# Mutating a nanobody against a Chloroflexota lipoprotein

The target was the LppX_LprAFG lipoprotein from a Chloroflexota bacterium.

Target sequence: MGVRGFVPRVVAVALITACGSGGSASYEQTHSASQILADADLATISSRSYHVSIDETAESGPASAEVDVENGNVNGKIIESGIRTRIAHVNDQTFVYGSDLAQVLYLINPRLGDVVNSRAHDTWVLVPPEMWKTGFSTALDFRKMSSCLKRLSGVSKKGASTISGQEAVELDDPARSQFYIQIAAPHNYLRVVFRTSHGCATDATARSQMITWSQYGATFHITAPTGYADLKDLGAS

Starting nanobody, numbered sequentially rather than by an antibody scheme: QVQLQESGGGLVQAGGSLRLSCAASGSTVSNSLVTWYRQAPGKQREWVATMLPRDGTNYASSVEGRFTLSRDNAKNTVYLQMNSLKPEDTAVYYCNLKKGFDSYWGQGTQVTVSS

Computed backbone of the complex, before any changes:
């Protein structure tokens, strides 16, 4: 089974004060690479909402994710070797869309897969909390990633660039990785590129990983599905 | 015990076709994720195509439109039809079957596309 969980954890609030300058010095010119990575780590800890796109390659095939994150709630999809899984994690409950869940179940419990496919194909299915805990919650743990990145040595500044219409500082490390951090406060990560396996990646086994954040501070209105089936009840029939 | 046997490889001219077979014993292909990989000399193994349980299919962008998966449940076999072959398709092709958390590999079959 190529299904490996992605895991979100969202914690913390911080106050960020931007200091405008009437001089000519830019954020990149006045801060070292270490200071810029520390600012991005702080922004990561205090982030409350964002959209994230993940693309990676691995021996087992390509994987990607597109998710909205808001105050510990998650809504989105993961694609692994072309296999889609739609997931919502809301108020500590985890839901997988029925037709996607059936595909996963065919690999481990085909009878339950057939039940889900016939009884819950077009609805969300509440799944056991173990599926979230063991499968999905770690892959989106960007606080661990950012803490790892700020401890890197040998990181150099490569100037400004534009990511999704926002100005960023590019930082490069010796391991052929690139980090793009918003020049404007609060200095969020906009993109991280690991071109080879990297210990700070959210999937350290990937051959490459690219993570792009957008829509910081958006309101996504992530709510639990209203018409869901419960996998426990489907398995009992 | 699950065993996989690939067959159907060989030498073919560019623009030609081959059909690879992955015949399984000890497990049912319709309840499994069956994936074709390939490895060219000096390169890392790359994903080619996946047959989902219950007949869904997904393809790498480099082969989409040229390669087609199919399944014969009576023979417990997944096929990879390869059309419009190019020299860059030259590789050893491996079948992988995944059921639950267990993964099984065949021995591979050589495909050589000459220009």
């Amino acid at each position: 089974m190529g299904v490996r969980g992605f895991v979100p954890r969202v914690v913390a609030v911080a106050l960020i004060t931007a200091c405008g300058s009437g001089g000519s010095a830019s954020y990149e010119q006045t801060h070292s690479a270490s200071q810029i990575l520390a600012d991005a780590d702080l922004a990561t800890i205090s982030s409350r909402s964002y959209h994230v796109s993940i693309d990676e390659t691995a021996e087992s095939g390509p994987a990607s994710a597109e998710v909205d994150v808001e105050n510990g709630n998650v809504n989105g999809k993961i694609i692994e070797s072309g296999i889609r899984t739609r997931i919502a994690h809301v108020n500590d409950q985890t839901f997988v869309y029925g037709s996607d869940l059936a595909q996963v179940l065919y690999l481990i419990n085909p009878r339950l897969g057939d039940v889900v496919n016939s009884r819950a194909h077009d609805t969300w299915v509440l799944v056991p909390p173990e599926m979230w805990k063991t499968g999905f919650s770690t892959a989106l743990d960007f606080r661990k990633m950012s803490s790892c990145l700020k401890r890197l040595s040998g990181v150099s500044k490569k100037g400004a660039s534009t990511i999704s219409g926002q100005e960023a500082v590019e930082l490069d490390d010796p391991a052929r990785s690139q980090f793009y951090i918003q020049i404007a406060a609060p200095h969020n990560y906009l993109r991280v590129v690991f071109r080879t396996s990297h210990g700070c990646a959210t999937d350290a086994t990937a051959r490459s990983q690219m993570i792009t954040w957008s829509q910081y501070g958006a309101t996504f209105h992530i709510t639990a599905p209203t018409g869901y089936a419960d996998l426990k009840d489907l398995g009992a029939s | 015990q699950v065993q996989l046997q690939e067959s159907g490889g060989g030498l073919v001219q560019a623009g030609g076709s081959l059909r690879l077979s992955c015949a399984a014993s000890g497990s049912t292909v319709s309840n499994s994720l069956v994936t074709w990989y390939r490895q060219a000399p000096g390169k890392q193994r790359e994903w080619v195509a996946t047959m989902l349980p219950r007949d869904g299919t997904n393809y790498a962008s480099s082969v989409e439109g040229r390669f087609t998966l199919s399944r014969d449940n009576a023979k417990n076999t997944v096929y990879l039809q390869m059309n419009s072959l190019k020299p860059e398709d030259t590789a050893v092709y491996y079948c992988n079957l995944k059921k639950g958390f267990d993964s099984y590999w065949g021995q591979g079959t050589q495909v050589t596309v000459s220009s």

All structures and binding changes described here were predicted by computation, and none was measured.

## Step 1: T28D/S30Y

The T28D/S30Y variant was predicted to bind the target better than the starting nanobody. Neither CDR1 position made lasting contact with the target, before or after mutation, although the binder's nearby Leu33 gained a contact with the target's Ser81.

An indirect effect on the loop is possible, but the contacts did not clearly explain the gain, and neither mutation can be credited alone. Both were carried forward in the new parent, the best design so far.

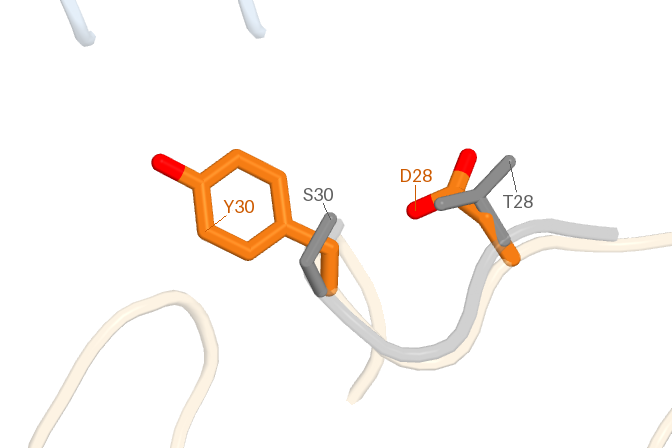
T28D/S30Y, with old side chains in gray and new ones in orange; target residues, blue in other close-ups, are too distant to be drawn. Only one of the repeated predictions is pictured each time, with dashes for its possible hydrogen bonds; the text counts only contacts that most of the models share.

## Step 2: P53K

When P53K went into the binder, predicted affinity fell sharply. In the parent, Pro53 of CDR2 rested against Tyr106 and Leu107 on a target helix, while its backbone hydrogen-bonded to the target's Gln103.

Lysine kept the hydrogen bond and the Tyr106 contact but lost Leu107, and the nanobody shifted on the target. A flexible, charged side chain was probably a poor substitute for a compact ring on this hydrophobic patch. Proline stayed.

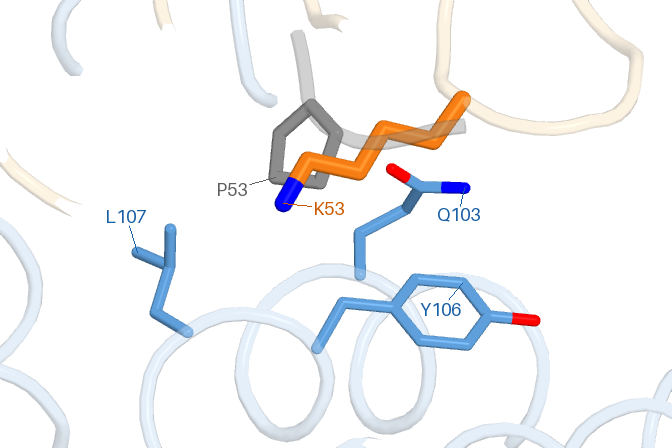
P53K, with the target's Gln103, Tyr106 and Leu107.

## Step 3: L52F

According to the model, L52F greatly lowered affinity. The parent's Leu52, also in CDR2, only grazed the target's Gly82, Ile83 and Gln103. With phenylalanine there, the nanobody could not be placed reliably, leaving no new contacts to interpret. The rigid ring may have fitted badly where leucine was easily accommodated, and the mutation was dropped.

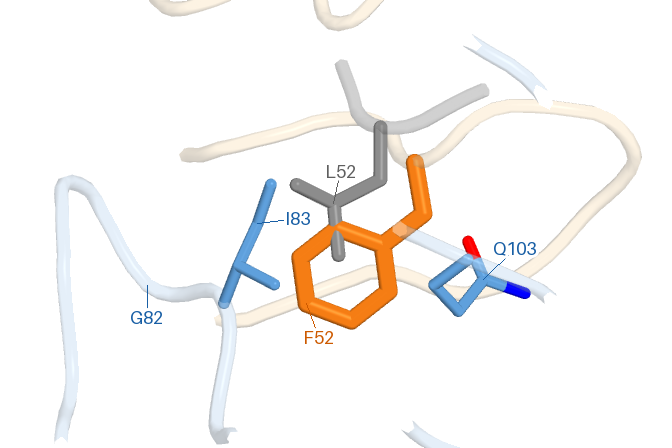
L52F, with the target's Gly82, Ile83 and Gln103.

## Step 4: K99R

With K99R, computed binding came out about equal to the parent's. Lys99 in CDR3 had only brushed the target's Tyr106 and Leu107. Arginine lay against Leu107 and hydrogen-bonded to its backbone, and the binder's Trp47 picked up a contact with the target's Ser60.

The swap preserved the positive charge and added contacts, yet these brought no clear benefit. The parent kept its lysine.

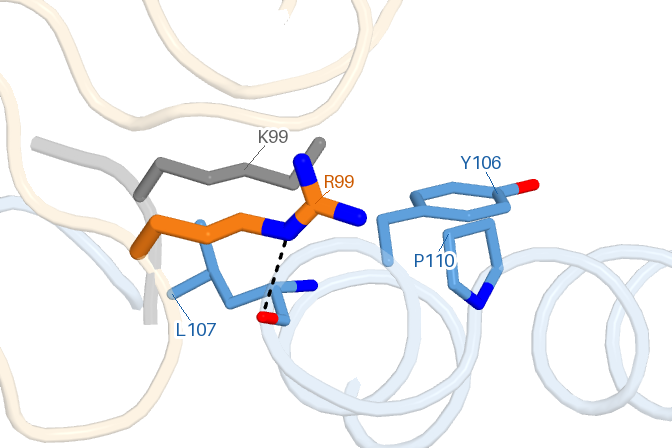
K99R, with the target's Tyr106, Leu107 and Pro110.

## Step 5: P53Y

The P53Y variant was predicted to bind worse than the parent. Tyrosine preserved proline's backbone hydrogen bond to the target's Gln103 and its contacts with Tyr106 and Leu107, and it also leaned against Gln103.

However, the nanobody moved, and the backbone hydrogen bond between its Gly100 and the target's Leu107 disappeared. Making room for a large ring in CDR2 may have disturbed the hold of CDR3 on the same helix. The mutation was not kept.

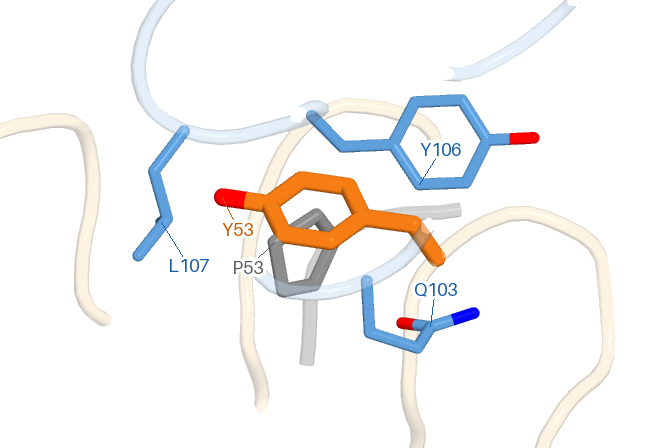
P53Y, with the target's Gln103, Tyr106 and Leu107.

## Step 6: L52H

Putting L52H into the binder lowered its modelled affinity. Where leucine had made only glancing contacts, histidine settled against the target's Ser81 and Ile83. The binder's Leu33 lost contact with those same residues, and its Asn58 gained a contact with Ser81 but gave up a hydrogen bond to the backbone of the target's Gly82.

Histidine seemed to win its contacts at its neighbours' expense. Together with L52F, this suggested that rings suit the position poorly, and leucine remained.

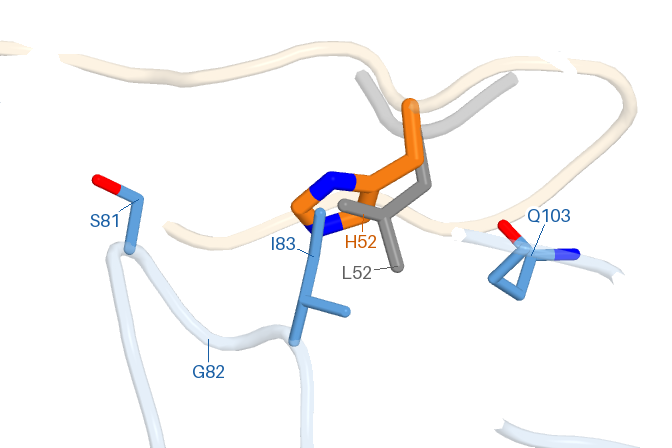
L52H, with the target's Ser81, Gly82, Ile83 and Gln103.

## Step 7: P53L/G100W

In the model, P53L/G100W cut affinity severely. Both positions had met the target's Leu107, Pro53 through packing and Gly100 in CDR3 through a hydrogen bond between backbones. The variant had no dependable binding arrangement and was discarded.

Tryptophan might have crowded the close approach that glycine allowed, or leucine might have unsettled CDR2. Because they came together, the loss could not be assigned to either.

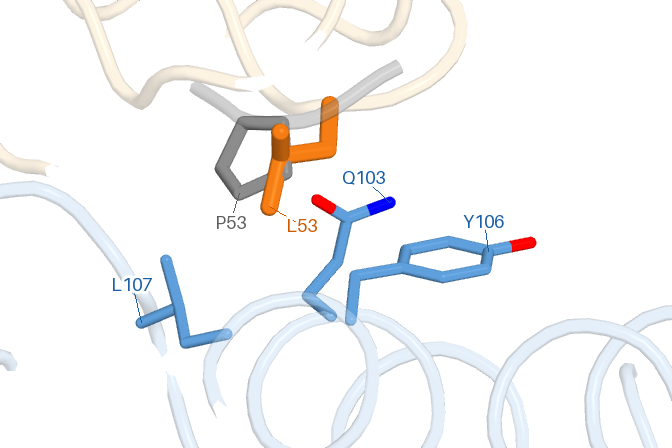
P53L, with the target's Gln103, Tyr106 and Leu107.

## Step 8: R54Y/K99V

With R54Y/K99V, predicted binding came out far weaker than the parent's. Arg54 in CDR2 had lain against the target's Tyr106 and formed a salt bridge with its Asp114, whereas the binder's Lys99 made only light contact.

The model found no convincing placement for the variant, which was set aside. Losing the salt bridge was a plausible cause, since tyrosine carries no positive charge, but this step did not separate the two mutations.

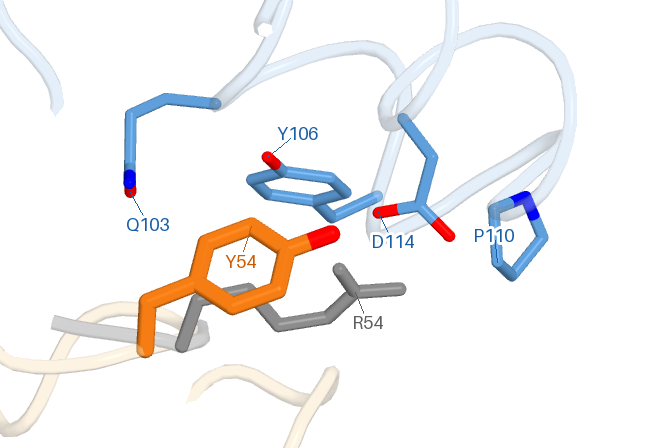
R54Y, overlaid on the parent's pose, with the target's Gln103, Tyr106, Pro110 and Asp114.

## Step 9: P53I

The P53I variant was predicted to bind about as well as the parent. Isoleucine reproduced proline's backbone hydrogen bond to the target's Gln103 and its packing against Tyr106 and Leu107, suggesting that a modestly sized aliphatic side chain was enough.

The binder's Asn31 and Leu33 lost their respective contacts with the target's Pro110 and Ser81, while several other contacts formed. Lysine and tyrosine had caused those same losses, so these alone were unlikely to explain their poorer results. With no clear gain, Pro53 stayed.

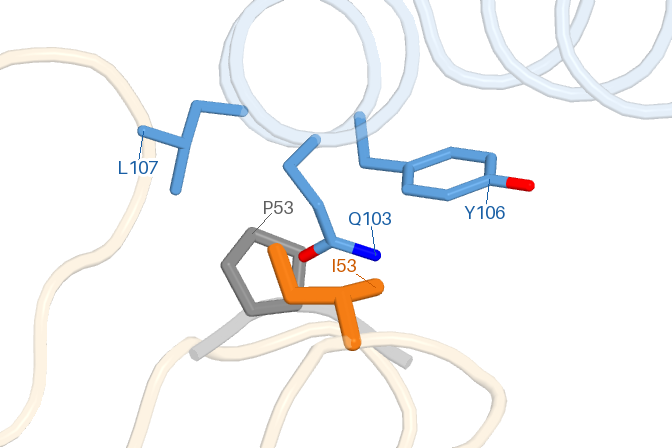
P53I, with the target's Gln103, Tyr106 and Leu107.

## Step 10: N31D

When N31D was introduced, computed affinity fell. Asn31 in CDR1 had rested on the target's Pro110, but aspartate only skimmed the target's Tyr106. Elsewhere, the binder's Leu52 and Asn58 gained contacts, and its Leu33 lost touch with the target's Ser81.

Asparagine and aspartate are similar in shape, so charge was the likelier cause: a carboxylate is costly to shield from water beside a nonpolar surface. Asparagine was retained.

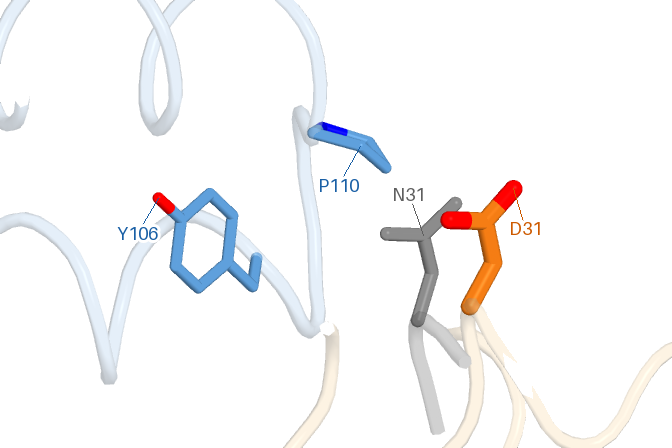
N31D, with the target's Tyr106 and Pro110.

## Step 11: G100S

According to the model, G100S boosted affinity. Serine kept the hydrogen bond that glycine's backbone had made with the backbone of the target's Leu107, and its side chain added another to that same backbone.

A small hydroxyl group can reach an exposed backbone atom without demanding much room, which probably explained the gain. G100S joined T28D/S30Y in the new parent.

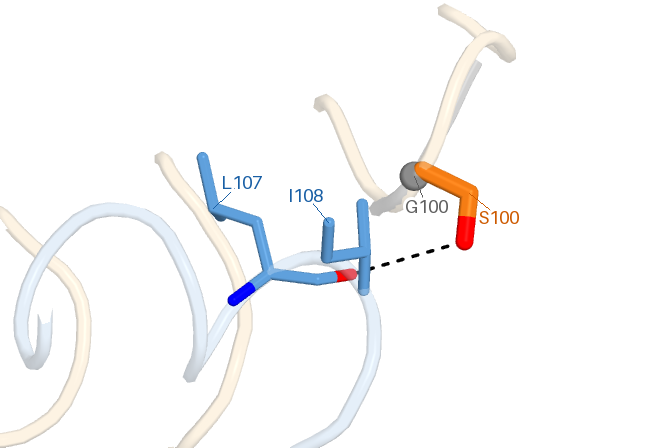
G100S, with the target's Leu107 and Ile108.

## Step 12: R54F

With R54F, modelled binding came out far weaker than for the new parent. Phenylalanine could in principle have replaced arginine's packing against the target's Tyr106, but not its salt bridge to Asp114. No reliable complex emerged, and the mutation was rejected. This time Arg54 had been changed alone, giving direct evidence that it mattered to the prediction.

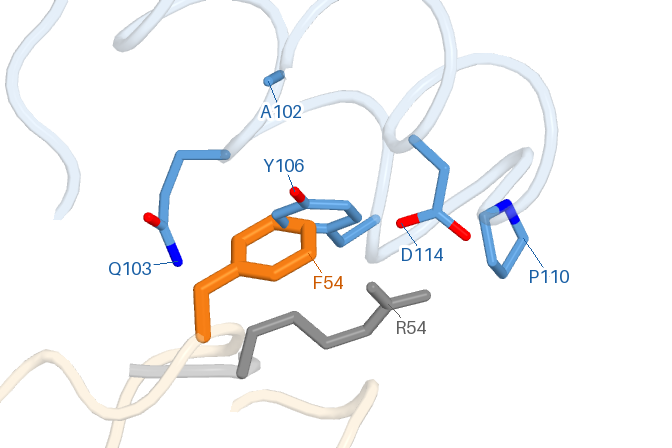
R54F, overlaid on the parent's pose, with target residues including Tyr106, Pro110 and Asp114.

## Step 13: R54L

The R54L variant was predicted to bind far worse than the parent. Leucine resembles the nonpolar stem of arginine, but it offered nothing to pair with the target's Asp114, and the model could not settle on a binding mode. The earlier losses at this position were therefore unlikely to reflect aromatic bulk alone. Arginine stayed.

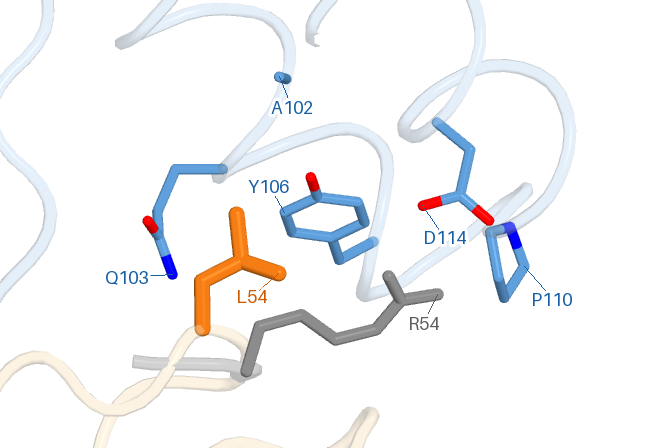
R54L, overlaid on the parent's pose, with target residues including Gln103, Tyr106 and Asp114.

## Step 14: R54E

Putting R54E into the binder made predicted affinity drop steeply. Glutamate reversed the charge facing the target's Asp114, probably turning attraction into repulsion, although the complex was too uncertain to show this. Every replacement tried at position 54 had removed the positive charge, and none was carried forward.

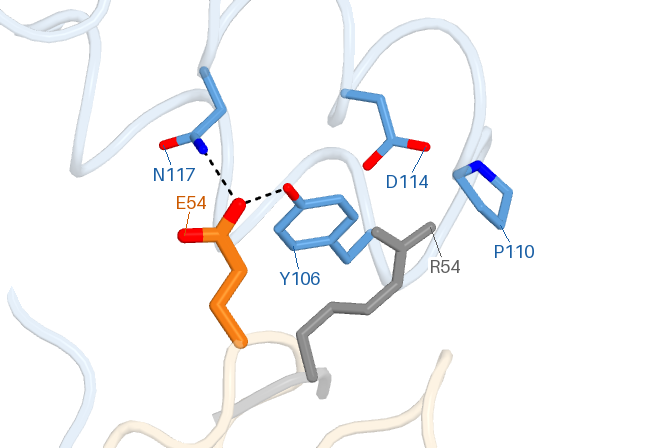
R54E, with the target's Tyr106, Pro110, Asp114 and Asn117.

## Step 15: T50M

In the model, T50M raised affinity. Thr50 in CDR2 had made no persistent contact, whereas the longer methionine reached Pro62 and Ser81 in two target loops. The binder's Leu52 and Pro53 also gained packing against the target's Gln103, and the backbone of its Asp55 formed a hydrogen bond to that residue.

In exchange, the binder's Leu33, Tyr37 and Leu52 lost contacts with the target's Ile83, Ser60 and Gly82, respectively. The flexible, nonpolar side chain probably filled unused space and helped CDR2 settle against the helix. The mutation was kept.

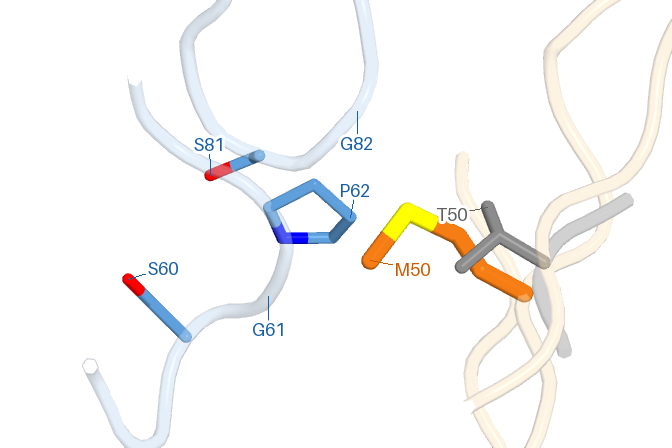
T50M, with the target's Ser60, Gly61, Pro62, Ser81 and Gly82.

## The final design: T28D/S30Y/T50M/G100S

The best design combined the mutations from steps 1, 11 and 15. It was predicted to bind far better than the starting nanobody, and its interface was modelled with confidence.

Final sequence: QVQLQESGGGLVQAGGSLRLSCAASGSDVYNSLVTWYRQAPGKQREWVAMMLPRDGTNYASSVEGRFTLSRDNAKNTVYLQMNSLKPEDTAVYYCNLKKSFDSYWGQGTQVTVSS

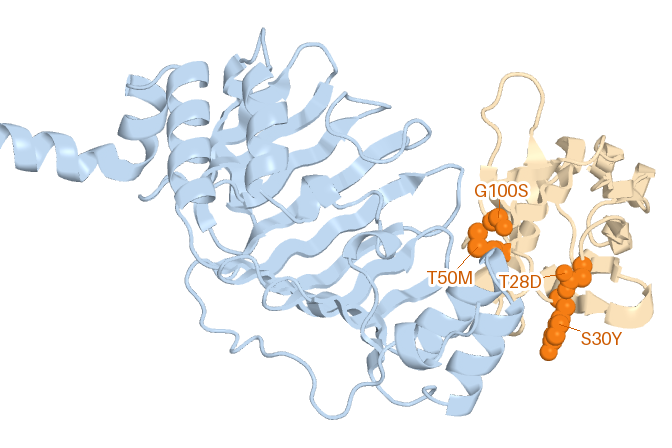
The final complex, with the target in pale blue, the binder in pale orange and the mutated side chains as orange spheres.

## What this target wants from a binder

The predictions favored a firm hold on the target's helical surface from Gln103 to Asp114. The clearest preference was for arginine at binder position 54, lying against Tyr106 and pairing with Asp114. Binder position 53 suited a compact nonpolar residue, proline or isoleucine, and position 31 did better with neutral asparagine than with aspartate. At position 100, serine improved on glycine, apparently by bonding to the backbone of the target's Leu107.

Toward the target's loops, the model favored methionine at binder position 50 and leucine at 52, while the binder's Asn58 bonded to the backbone of the target's Gly82. The framework took part too, although its contacts were never tested by mutation: Trp47 met the target's Gly61 and Pro62, and Tyr37, Gln44 and Arg45 between them engaged the target's Glu59 and Arg207. The binder's Asp28 and Tyr30 were favored as a pair, for no obvious structural reason.

The predictions argued against removing the charge at binder position 54, placing rings at 52, or putting lysine or tyrosine at 53. Extra contacts alone were no guarantee of stronger predicted binding, particularly when an existing hydrogen bond to the target's backbone was lost along the way.